Researcher: The binder, an antibody Fv, covers a patch of helices and loops on a bacterial nucleotidyltransferase, a surface rich in charged and polar side chains.

The target is: MNEQLEKFLKVLKILLKKLDGIDFALLGTFNLSLQGIEIIPGDLDLLTDDEGIEKISQIFKSTVAKEKEVGYKETQFQIEGIEVHVVSNKKNSLRPQNFKKHLVWIEKEGLKIPCMSLESELSFYQQAGREKDRGKVRLIQERLQKLK

The starting design is: VH: DVQLQESGPSLVKPSQTLSLTCSVTGDSITSGYWSWIRKFPGNRLEYMGYVNYDGNTKYNPSLKSRISITRDTSKNQYYLDLNSVTTEDTATYYCANRLFDYWGQGTLVTVSA VL: DIVLTQSPATLSVTPGNSVSLSCRASQSLTLIVHWYQQKSHESPRLLIKYVFDLESGIPSRFSGSGSGTDFTLSINSVETEDFGMYFCQQNYWGIVTFGGGTKLEIK

Predicted complex (target, then binder):
């Protein structure tokens, strides 16, 4: 078993318990990895709404800031040496406003994990058009083709 | 909440540069992406390009040699310059944010001798 | 290079009836298809994001569906305020294309 995967799953187990009753979804490179893409996750990224980010910041005593690029609310903190980055979805976001319609539930090592679908992740990277994400777009497209 | 308004000349002669201004209120152009779109006679829409929060641009390849989008963050305005216009550039020009949930009212620009 | 082809170009309907507007893409797309309404002398208005997601303030008689290359905007029980132009739109790598539009008019 990948040592990094075990670290992320341990942190995710803590999050699932502490964030009970808060709507959120896993996104980013760890989400891609859980859904079968060979990629090294950097941070543990979560998507939530404005109510959720305020509650999460209170639980972890972190500061909510406004993200410069698009103006999401964001907060970050560490759990067991893993950086956890939380963003709230808002109007003008490149992610679906009603993100709960775009969830898939992934079961891994006894955990039921709310994840953003690969289609929603693909739509975000394609619309953002960042050069650093070209590899991610290709990998997601290849994965989606294999699942058909 | 967010409002965009186009301004500039309604008539431009062929071979000249078409220059338009978009004034933004209710949000800062130092955040997000800010676009120009045009609608031709016959209702065809064409995306022209954007300038983003860092001042970086991306243009429709069909316009790349003729288009420039710039901004002035102190005035919260961004601009369109379209060089070497022809009568085929006659259109209603809109400014909008990247996701097109906020649009200006549009300004008709006629290119005529 | 992505072309969006809308059909029909004009659709005549009696208020109260339901309609479907077609948008076909030149290549397979995912959730990057969006729908707009434009009435005479108005700016375009966002109706639906991400194929399915109804924008806040848009009546529930509007809905979107589709996958791959075929996308549909449906209007259940058309009202007189619904007449105008409808455009589909995609956003790939920051470059946007629009469909040619469908004019919805009173029969």
């Amino acid at each position: 078993m990948n040592e990094q995967l075990e670290k992320f799953l341990k942190v995710l187990k803590i999050l699932l318990k502490k964030l009970d009753g808060i709507d959120f979804a896993l996104l980013g490179t760890f989400n891609l990895s859980l859904q079968g893409i060979e990629i090294i996750p950097g941070d543990l990224d979560l998507l939530t709404d404005d109510e959720g980010i305020e509650k999460i910041s209170q639980i972890f005593k972190s500061t909510v800031a406004k993200e410069k690029e698009v103006g999401y609310k964001e907060t970050q903190f560490q759990i067991e040496g893993i950086e956890v980055h939380v963003v709230s979805n808002k109007k003008n976001s490149l992610r679906p406003q009603n993100f709960k319609k775009h969830l898939v539930w992934i079961e891994k090592e006894g955990l039921k994990i709310p994840c953003m679908s690969l289609e929603s992740e693909l739509s975000f990277y394609q619309q953002a058009g960042r050069e650093k994400d070209r590899g991610k777009v290709r990998l997601i497209q290849e994965r989606l083709q294999k699942l058909k | 909440d967010v409002q965009l308004q186009e301004s500039g000349p309604s008539l431009v002669k062929p071979s000249q540069t078409l220059s338009l201004t978009c004034s933004v209120t209710g949000d800062s152009i130092t955040s997000g992406y800010w676009s120009w779109i045009r609608k031709f006679p016959g209702n065809r829409l064409e995306y022209m390009g954007y300038v983003n929060y860092d001042g970086n641009t991306k243009y429709n390849p069909s316009l790349k040699s003729r288009i420039s989008i710039t901004r002035d963050t102190s005035k919260n305005q961004y601009y369109l310059d379209l060089n070497s216009v022809t009568t085929e550039d006659t259109a209603t020009y809109y400014c909008a944010n990247r996701l097109f949930d906020y649009w200006g009212q549009g300004t008709l620009v006629t290119v005529s001798a | 290079d992505i072309v969006l082809t809308q059909s029909p170009a004009t659709l005549s309907v009696t208020p109260g009836n339901s309609v479907s507007l077609s948008c076909r893409a030149s290549q397979s797309l995912t959730l990057i298809v969006h729908w707009y309404q434009q009435k005479s002398h108005e700016s375009p208005r966002l109706l639906i994001k991400y194929v399915f997601d109804l924008e806040s303030g848009i009546p529930s008689r509007f809905s979107g569906s589709g996958s791959g290359t075929d996308f549909t905007l449906s209007i259940n029980s058309v009202e007189t305020e619904d007449f105008g132009m409808y455009f589909c739109q995609q956003n790939y790598w920051g470059i946007v294309t629009f469909g040619g539009g469908t004019k919805l008019e009173i029969k």

How do they fit together?

Modeller: These structures and binding effects, however plausible, are computed rather than measured. Numbering runs sequentially along each chain, and binder residues are marked heavy or light. The heavy chain reaches target Glu69 and the loop around Asn92, while the light chain covers the target helix bearing Gln126 and Gln127. This design is the current lead, the base and benchmark for each mutant until one outranks it.

Researcher: What happens with heavy Tyr53 to Ser and heavy Asp54 to Gly?

Modeller: The mutant ranks lower. The tyrosine lies against target Glu69 and hydrogen-bonds to it; serine stays in contact but bonds to its backbone. Glycine gives up a faint touch on target Lys68. The missing ring or a looser loop could be responsible.

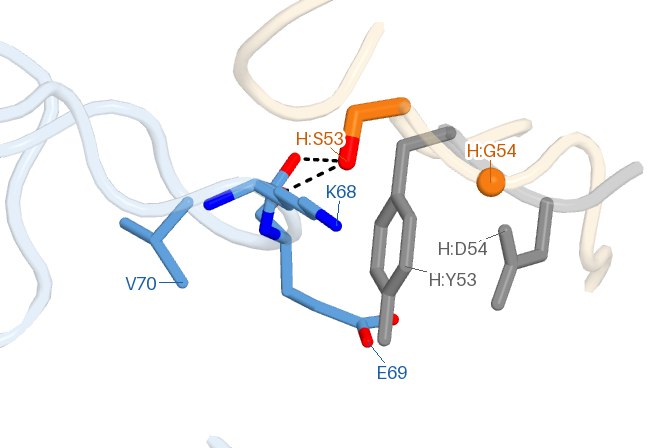
Heavy Tyr53 to Ser and Asp54 to Gly, with old side chains gray, new ones orange, and target Lys68, Glu69 and Val70 blue. Throughout, dashed lines are the polar contacts of just the one model drawn; a bond that most other predictions lack is treated as absent in the text.

Researcher: And heavy Tyr53 to Ser with light Gly94 to Asp?

Modeller: Predicted binding is much weaker, and the complex has no reliable arrangement. Light Gly94 sits close to target Gln126 and Gln127, so aspartate may crowd that helix just as serine removes the ring from target Glu69.

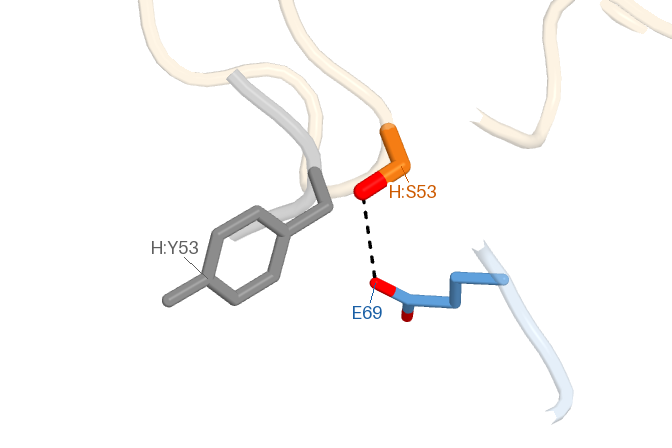
Heavy Tyr53 to Ser, with target Glu69.

Researcher: What about light Tyr92 to Asp?

Modeller: It ranks lower. The tyrosine rests on target Gln126, which aspartate hardly reaches. A broad ring probably covers glutamine better than a short, charged side chain does.

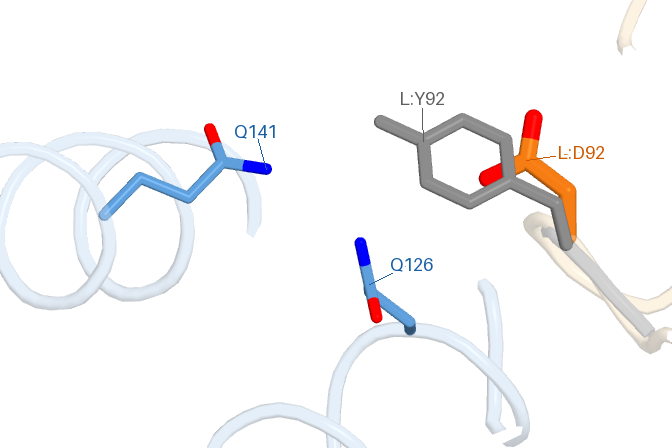
Light Tyr92 to Asp, with target Gln126 and Gln141.

Researcher: How does heavy Arg98 to Glu fare with light Lys49 to Tyr?

Modeller: It ranks far lower, with no dependable placement on the target. The arginine hydrogen-bonds to the backbone of target Gln127 and Ala128, and glutamate cannot donate such bonds. That may explain the drop, though light Lys49, a framework residue grazing target Asn92 and Gln97, changes too.

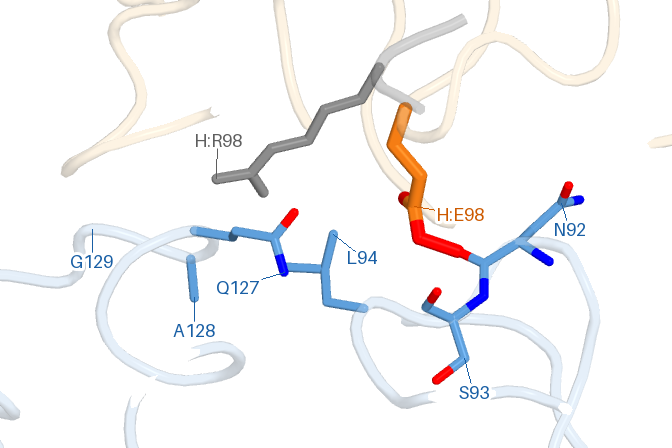
Heavy Arg98 to Glu, with target Leu94, Gln127 and Ala128.

Researcher: And heavy Thr30 to Tyr with heavy Asp54 to Trp?

Modeller: Predicted binding is far weaker. Both original residues brush target Lys68, while neither aromatic finds a steady partner. Heavy Leu99 also leaves target Ser93 and Leu94, and light His34 loses its hydrogen bond to target Gln127, suggesting that the bulk shifts the wider interface.

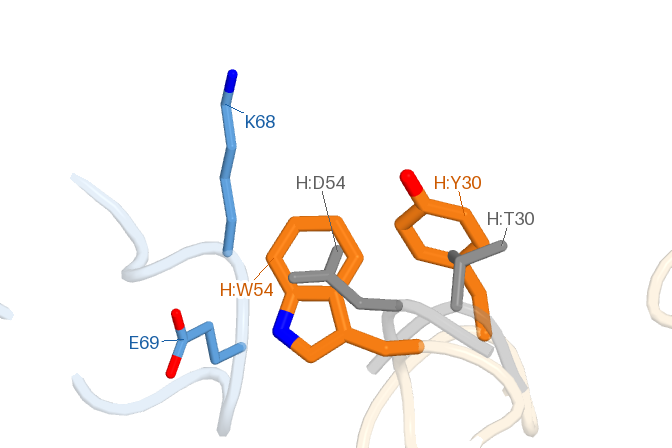
Heavy Thr30 to Tyr and Asp54 to Trp, with target Lys68 and Glu69.

Researcher: What comes of heavy Arg98 to His with light Leu31 to Lys?

Modeller: This mutant ranks much lower, and its binding geometry is uncertain. Histidine may be too short for arginine's backbone bonds, and lysine puts a charge where leucine nestles against target Glu119 and Ser120. Either could matter.

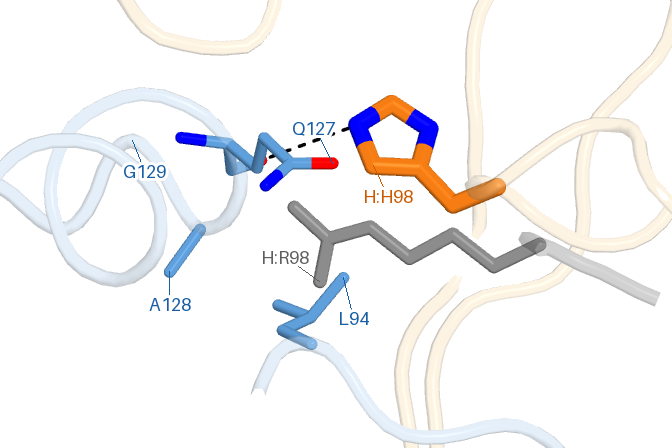
Heavy Arg98 to His, with target Gln127, Ala128 and Gly129.

Researcher: How about heavy Tyr53 to Arg and heavy Lys58 to Arg?

Modeller: Predicted binding is much weaker, with no trustworthy structure to explain why. The tyrosine engages target Glu69, and the lysine just reaches target Gly129. Offering that glutamate a positive charge does not appear sufficient in this pair.

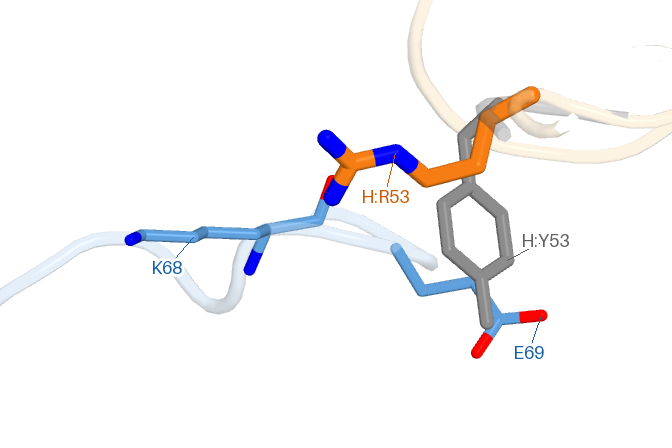
Heavy Tyr53 to Arg, with target Lys68 and Glu69.

Researcher: And heavy Gly32 to Ala with light Leu31 to Ile?

Modeller: The pair ranks far lower and cannot be placed with confidence. The glycine makes a backbone-to-backbone hydrogen bond with target Glu69, which an added methyl might disturb. Isoleucine branches nearer the backbone than leucine and may fit poorly against target Glu119 and Ser120.

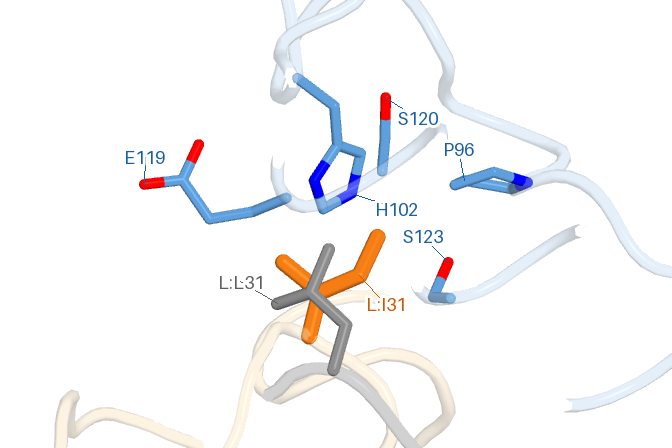
Light Leu31 to Ile, with target His102, Glu119 and Ser120.

Researcher: What does heavy Asp101 to Tyr do?

Modeller: It ranks about the same, so the current lead stays. Either side chain lies against target Lys91, suggesting that a negative charge is dispensable here. Light Tyr50 loses hydrogen bonds to the backbone of target Ser93 and Arg95, without evident net cost.

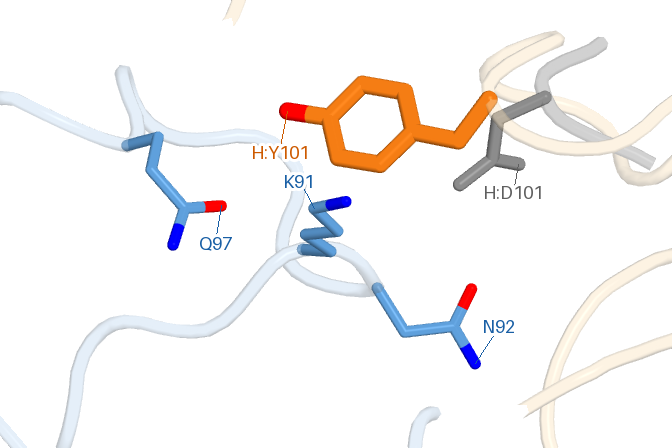
Heavy Asp101 to Tyr, with target Lys91, Asn92 and Gln97.

Researcher: And heavy Ser31 to Thr with heavy Asp54 to Thr?

Modeller: Predicted binding is essentially unchanged, and neither mutation is kept. Heavy Thr31 settles against target Lys66 and Lys68, where serine only skims the surface. However, heavy Thr54 has no steady partner, and heavy Tyr53 loses its hydrogen bond to target Glu69. Gain and loss may cancel.

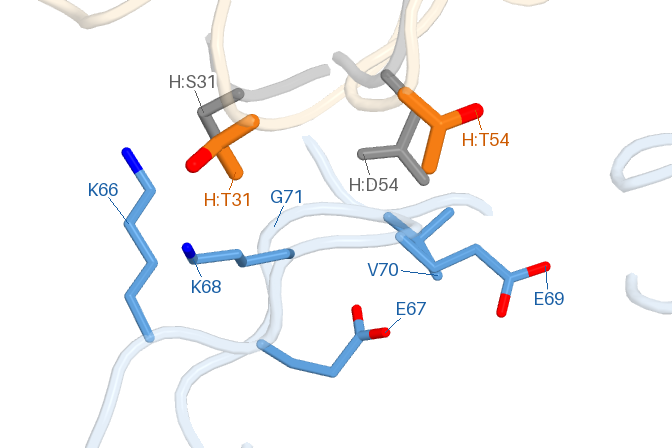
Heavy Ser31 to Thr and Asp54 to Thr, with target Lys66, Lys68 and Glu69.

Researcher: What about light Val96 to Ala?

Modeller: It ranks higher and becomes the current lead. The contacts do not explain why: neither residue steadily touches the target, heavy Tyr53 loses its hydrogen bond to target Glu69, and heavy Leu99 leaves target Ser93.

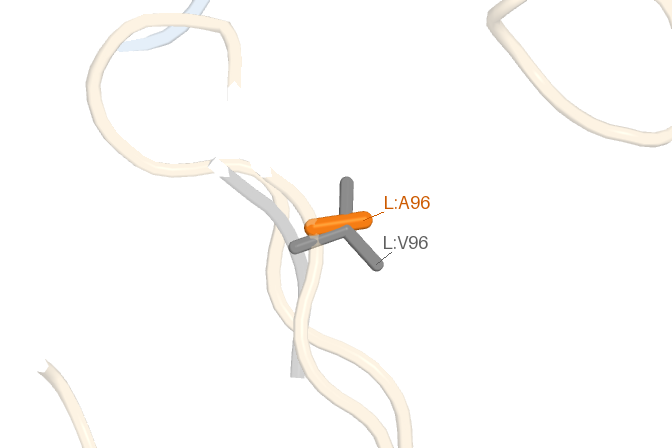
Light Val96 to Ala, with no target residue near enough to draw.

Researcher: And heavy Tyr53 to Leu with light Tyr92 to Leu?

Modeller: The mutant ranks lower. The leucines keep the tyrosines' partners, target Lys68 and Glu69 for the heavy chain and target Gln126 for the light. Yet heavy Asn97 loses its hydrogen bond to target Asn92, and light Glu55 its salt bridge with target Lys91. One or both rings may help seat the whole binder.

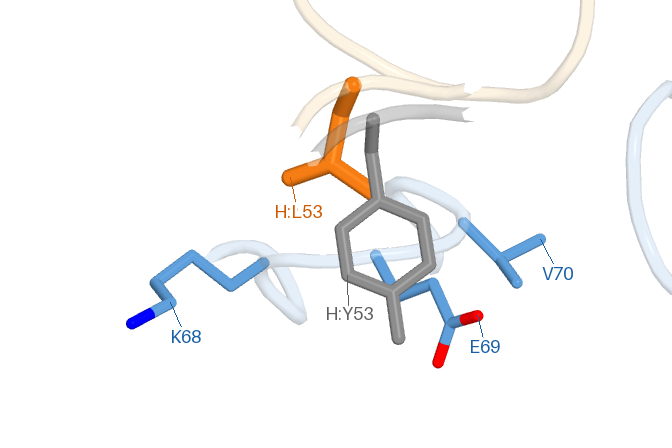
Heavy Tyr53 to Leu, with target Lys68, Glu69 and Val70.

Researcher: How does heavy Thr30 to Ser fare with heavy Asp101 to Tyr?

Modeller: Predicted binding is stronger, and both join light Ala96 in the current lead. Serine grazes target Lys68 as threonine does, tyrosine keeps the contact with target Lys91, and heavy Tyr33 loses a hydrogen bond to target Glu69, so no cause is evident. Heavy Tyr101 alone is neutral in the starting design, but the background now differs, so serine cannot simply take the credit.

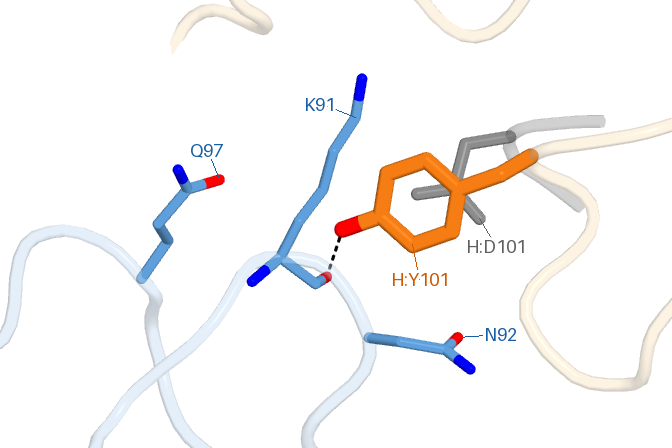
Heavy Asp101 to Tyr, with target Lys91, Asn92 and Gln97.

Researcher: What about heavy Tyr53 to Lys with light Ile32 to Leu?

Modeller: Predicted binding is weaker. Lysine lies along target Lys68 and Glu69 but lacks tyrosine's hydrogen bond to the glutamate. Leucine keeps isoleucine's contacts with target Ser123 and Gln127 but misses Gln126. These losses may outweigh a new hydrogen bond from light Thr30 to target Ser123.

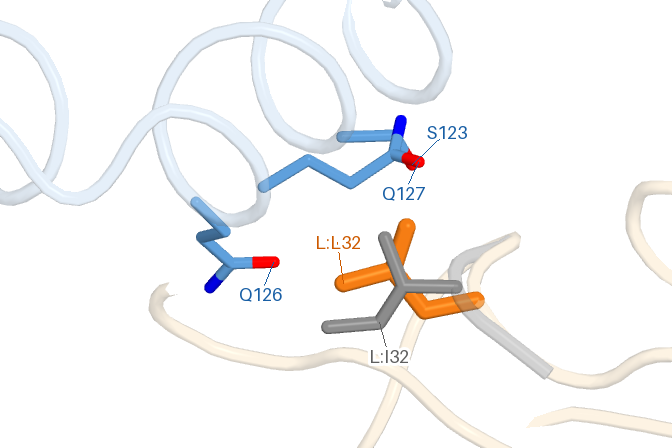
Light Ile32 to Leu, with target Ser123, Gln126 and Gln127.

Researcher: What does light Tyr50 to Phe do?

Modeller: It ranks far lower. The ring still rests on target Arg95 and Pro96, but the hydrogen bonds to target Gln127 and the Leu94 backbone vanish, as does the salt bridge between light Glu55 and target Lys91. Only a hydroxyl is removed, so that group probably anchors the binder between the target's loop and helix.

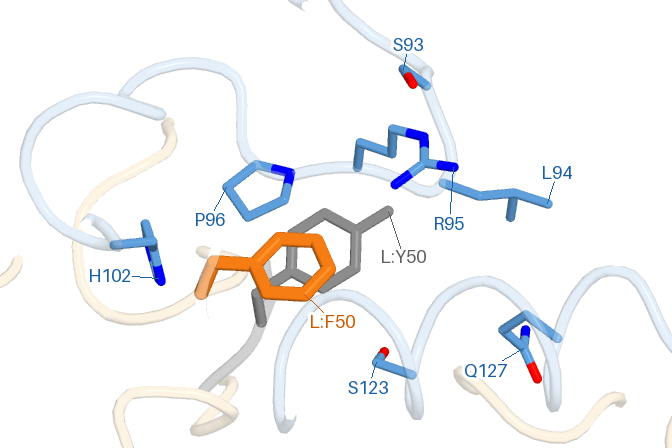
Light Tyr50 to Phe, with target Leu94, Arg95, Pro96 and Gln127.

Researcher: And heavy Asp54 to Lys with light Phe52 to Ser?

Modeller: The pair ranks higher, and both enter the current lead. Phenylalanine leans on target His102, whereas serine hydrogen-bonds to target Lys101 through both backbone and side chain, and light Asp53 gains a salt bridge with that lysine. A small polar residue may suit this charged spot better. Neither residue at heavy 54 steadily meets the target, but the charge reversal could contribute.

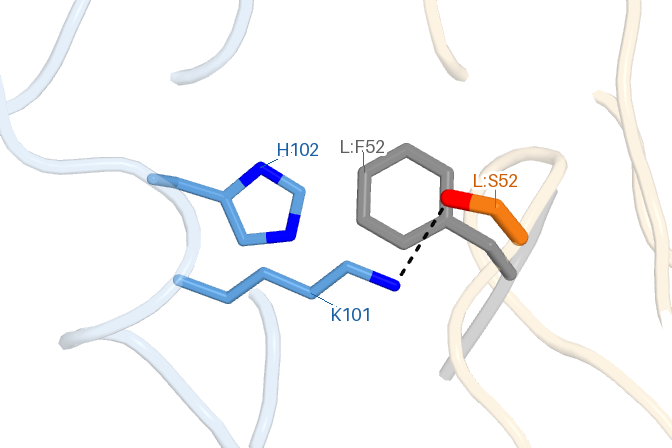
Light Phe52 to Ser, with target Lys101 and His102.

Researcher: Which design is best overall?

Modeller: This one, which ranks far higher than the start. It carries heavy Thr30 to Ser, Asp54 to Lys and Asp101 to Tyr, with light Phe52 to Ser and Val96 to Ala, and its interface is confidently predicted.

Its sequence is: VH: DVQLQESGPSLVKPSQTLSLTCSVTGDSISSGYWSWIRKFPGNRLEYMGYVNYKGNTKYNPSLKSRISITRDTSKNQYYLDLNSVTTEDTATYYCANRLFYYWGQGTLVTVSA VL: DIVLTQSPATLSVTPGNSVSLSCRASQSLTLIVHWYQQKSHESPRLLIKYVSDLESGIPSRFSGSGSGTDFTLSINSVETEDFGMYFCQQNYWGIATFGGGTKLEIK

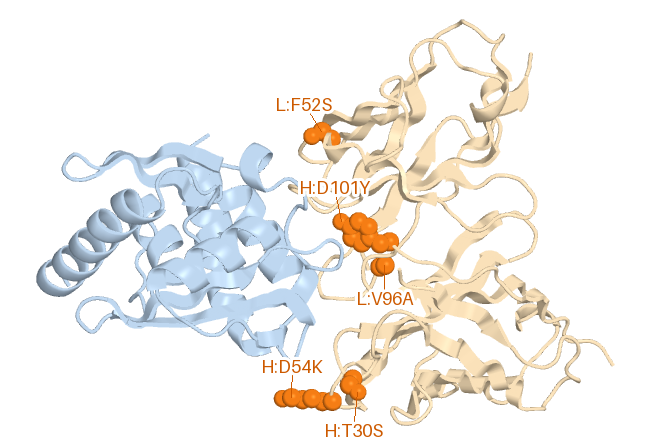
The final complex, with the target pale blue, the binder pale orange and side chains that differ from the start as orange spheres.

Researcher: So what does this target want from a binder?

Modeller: The predictions favor close packing combined with well-placed hydrogen bonds. The clearest cases are light Tyr50, whose hydroxyl reaches target Leu94 and Gln127, and light Tyr92, whose ring covers target Gln126. Paired mutations also support keeping heavy Arg98 as a long donor to the target backbone, heavy Gly32 and Tyr53 beside target Glu69, and nonpolar light Leu31 and Ile32 against the helix.

The predictions also favor a small residue at light 96 and, in their combinations, serine at light 52 with lysine at heavy 54, and serine at heavy 30 with tyrosine at heavy 101. They argue against removing the light Tyr50 hydroxyl, putting aspartate at light 92, or placing bulky aromatics at heavy 30 and 54 together.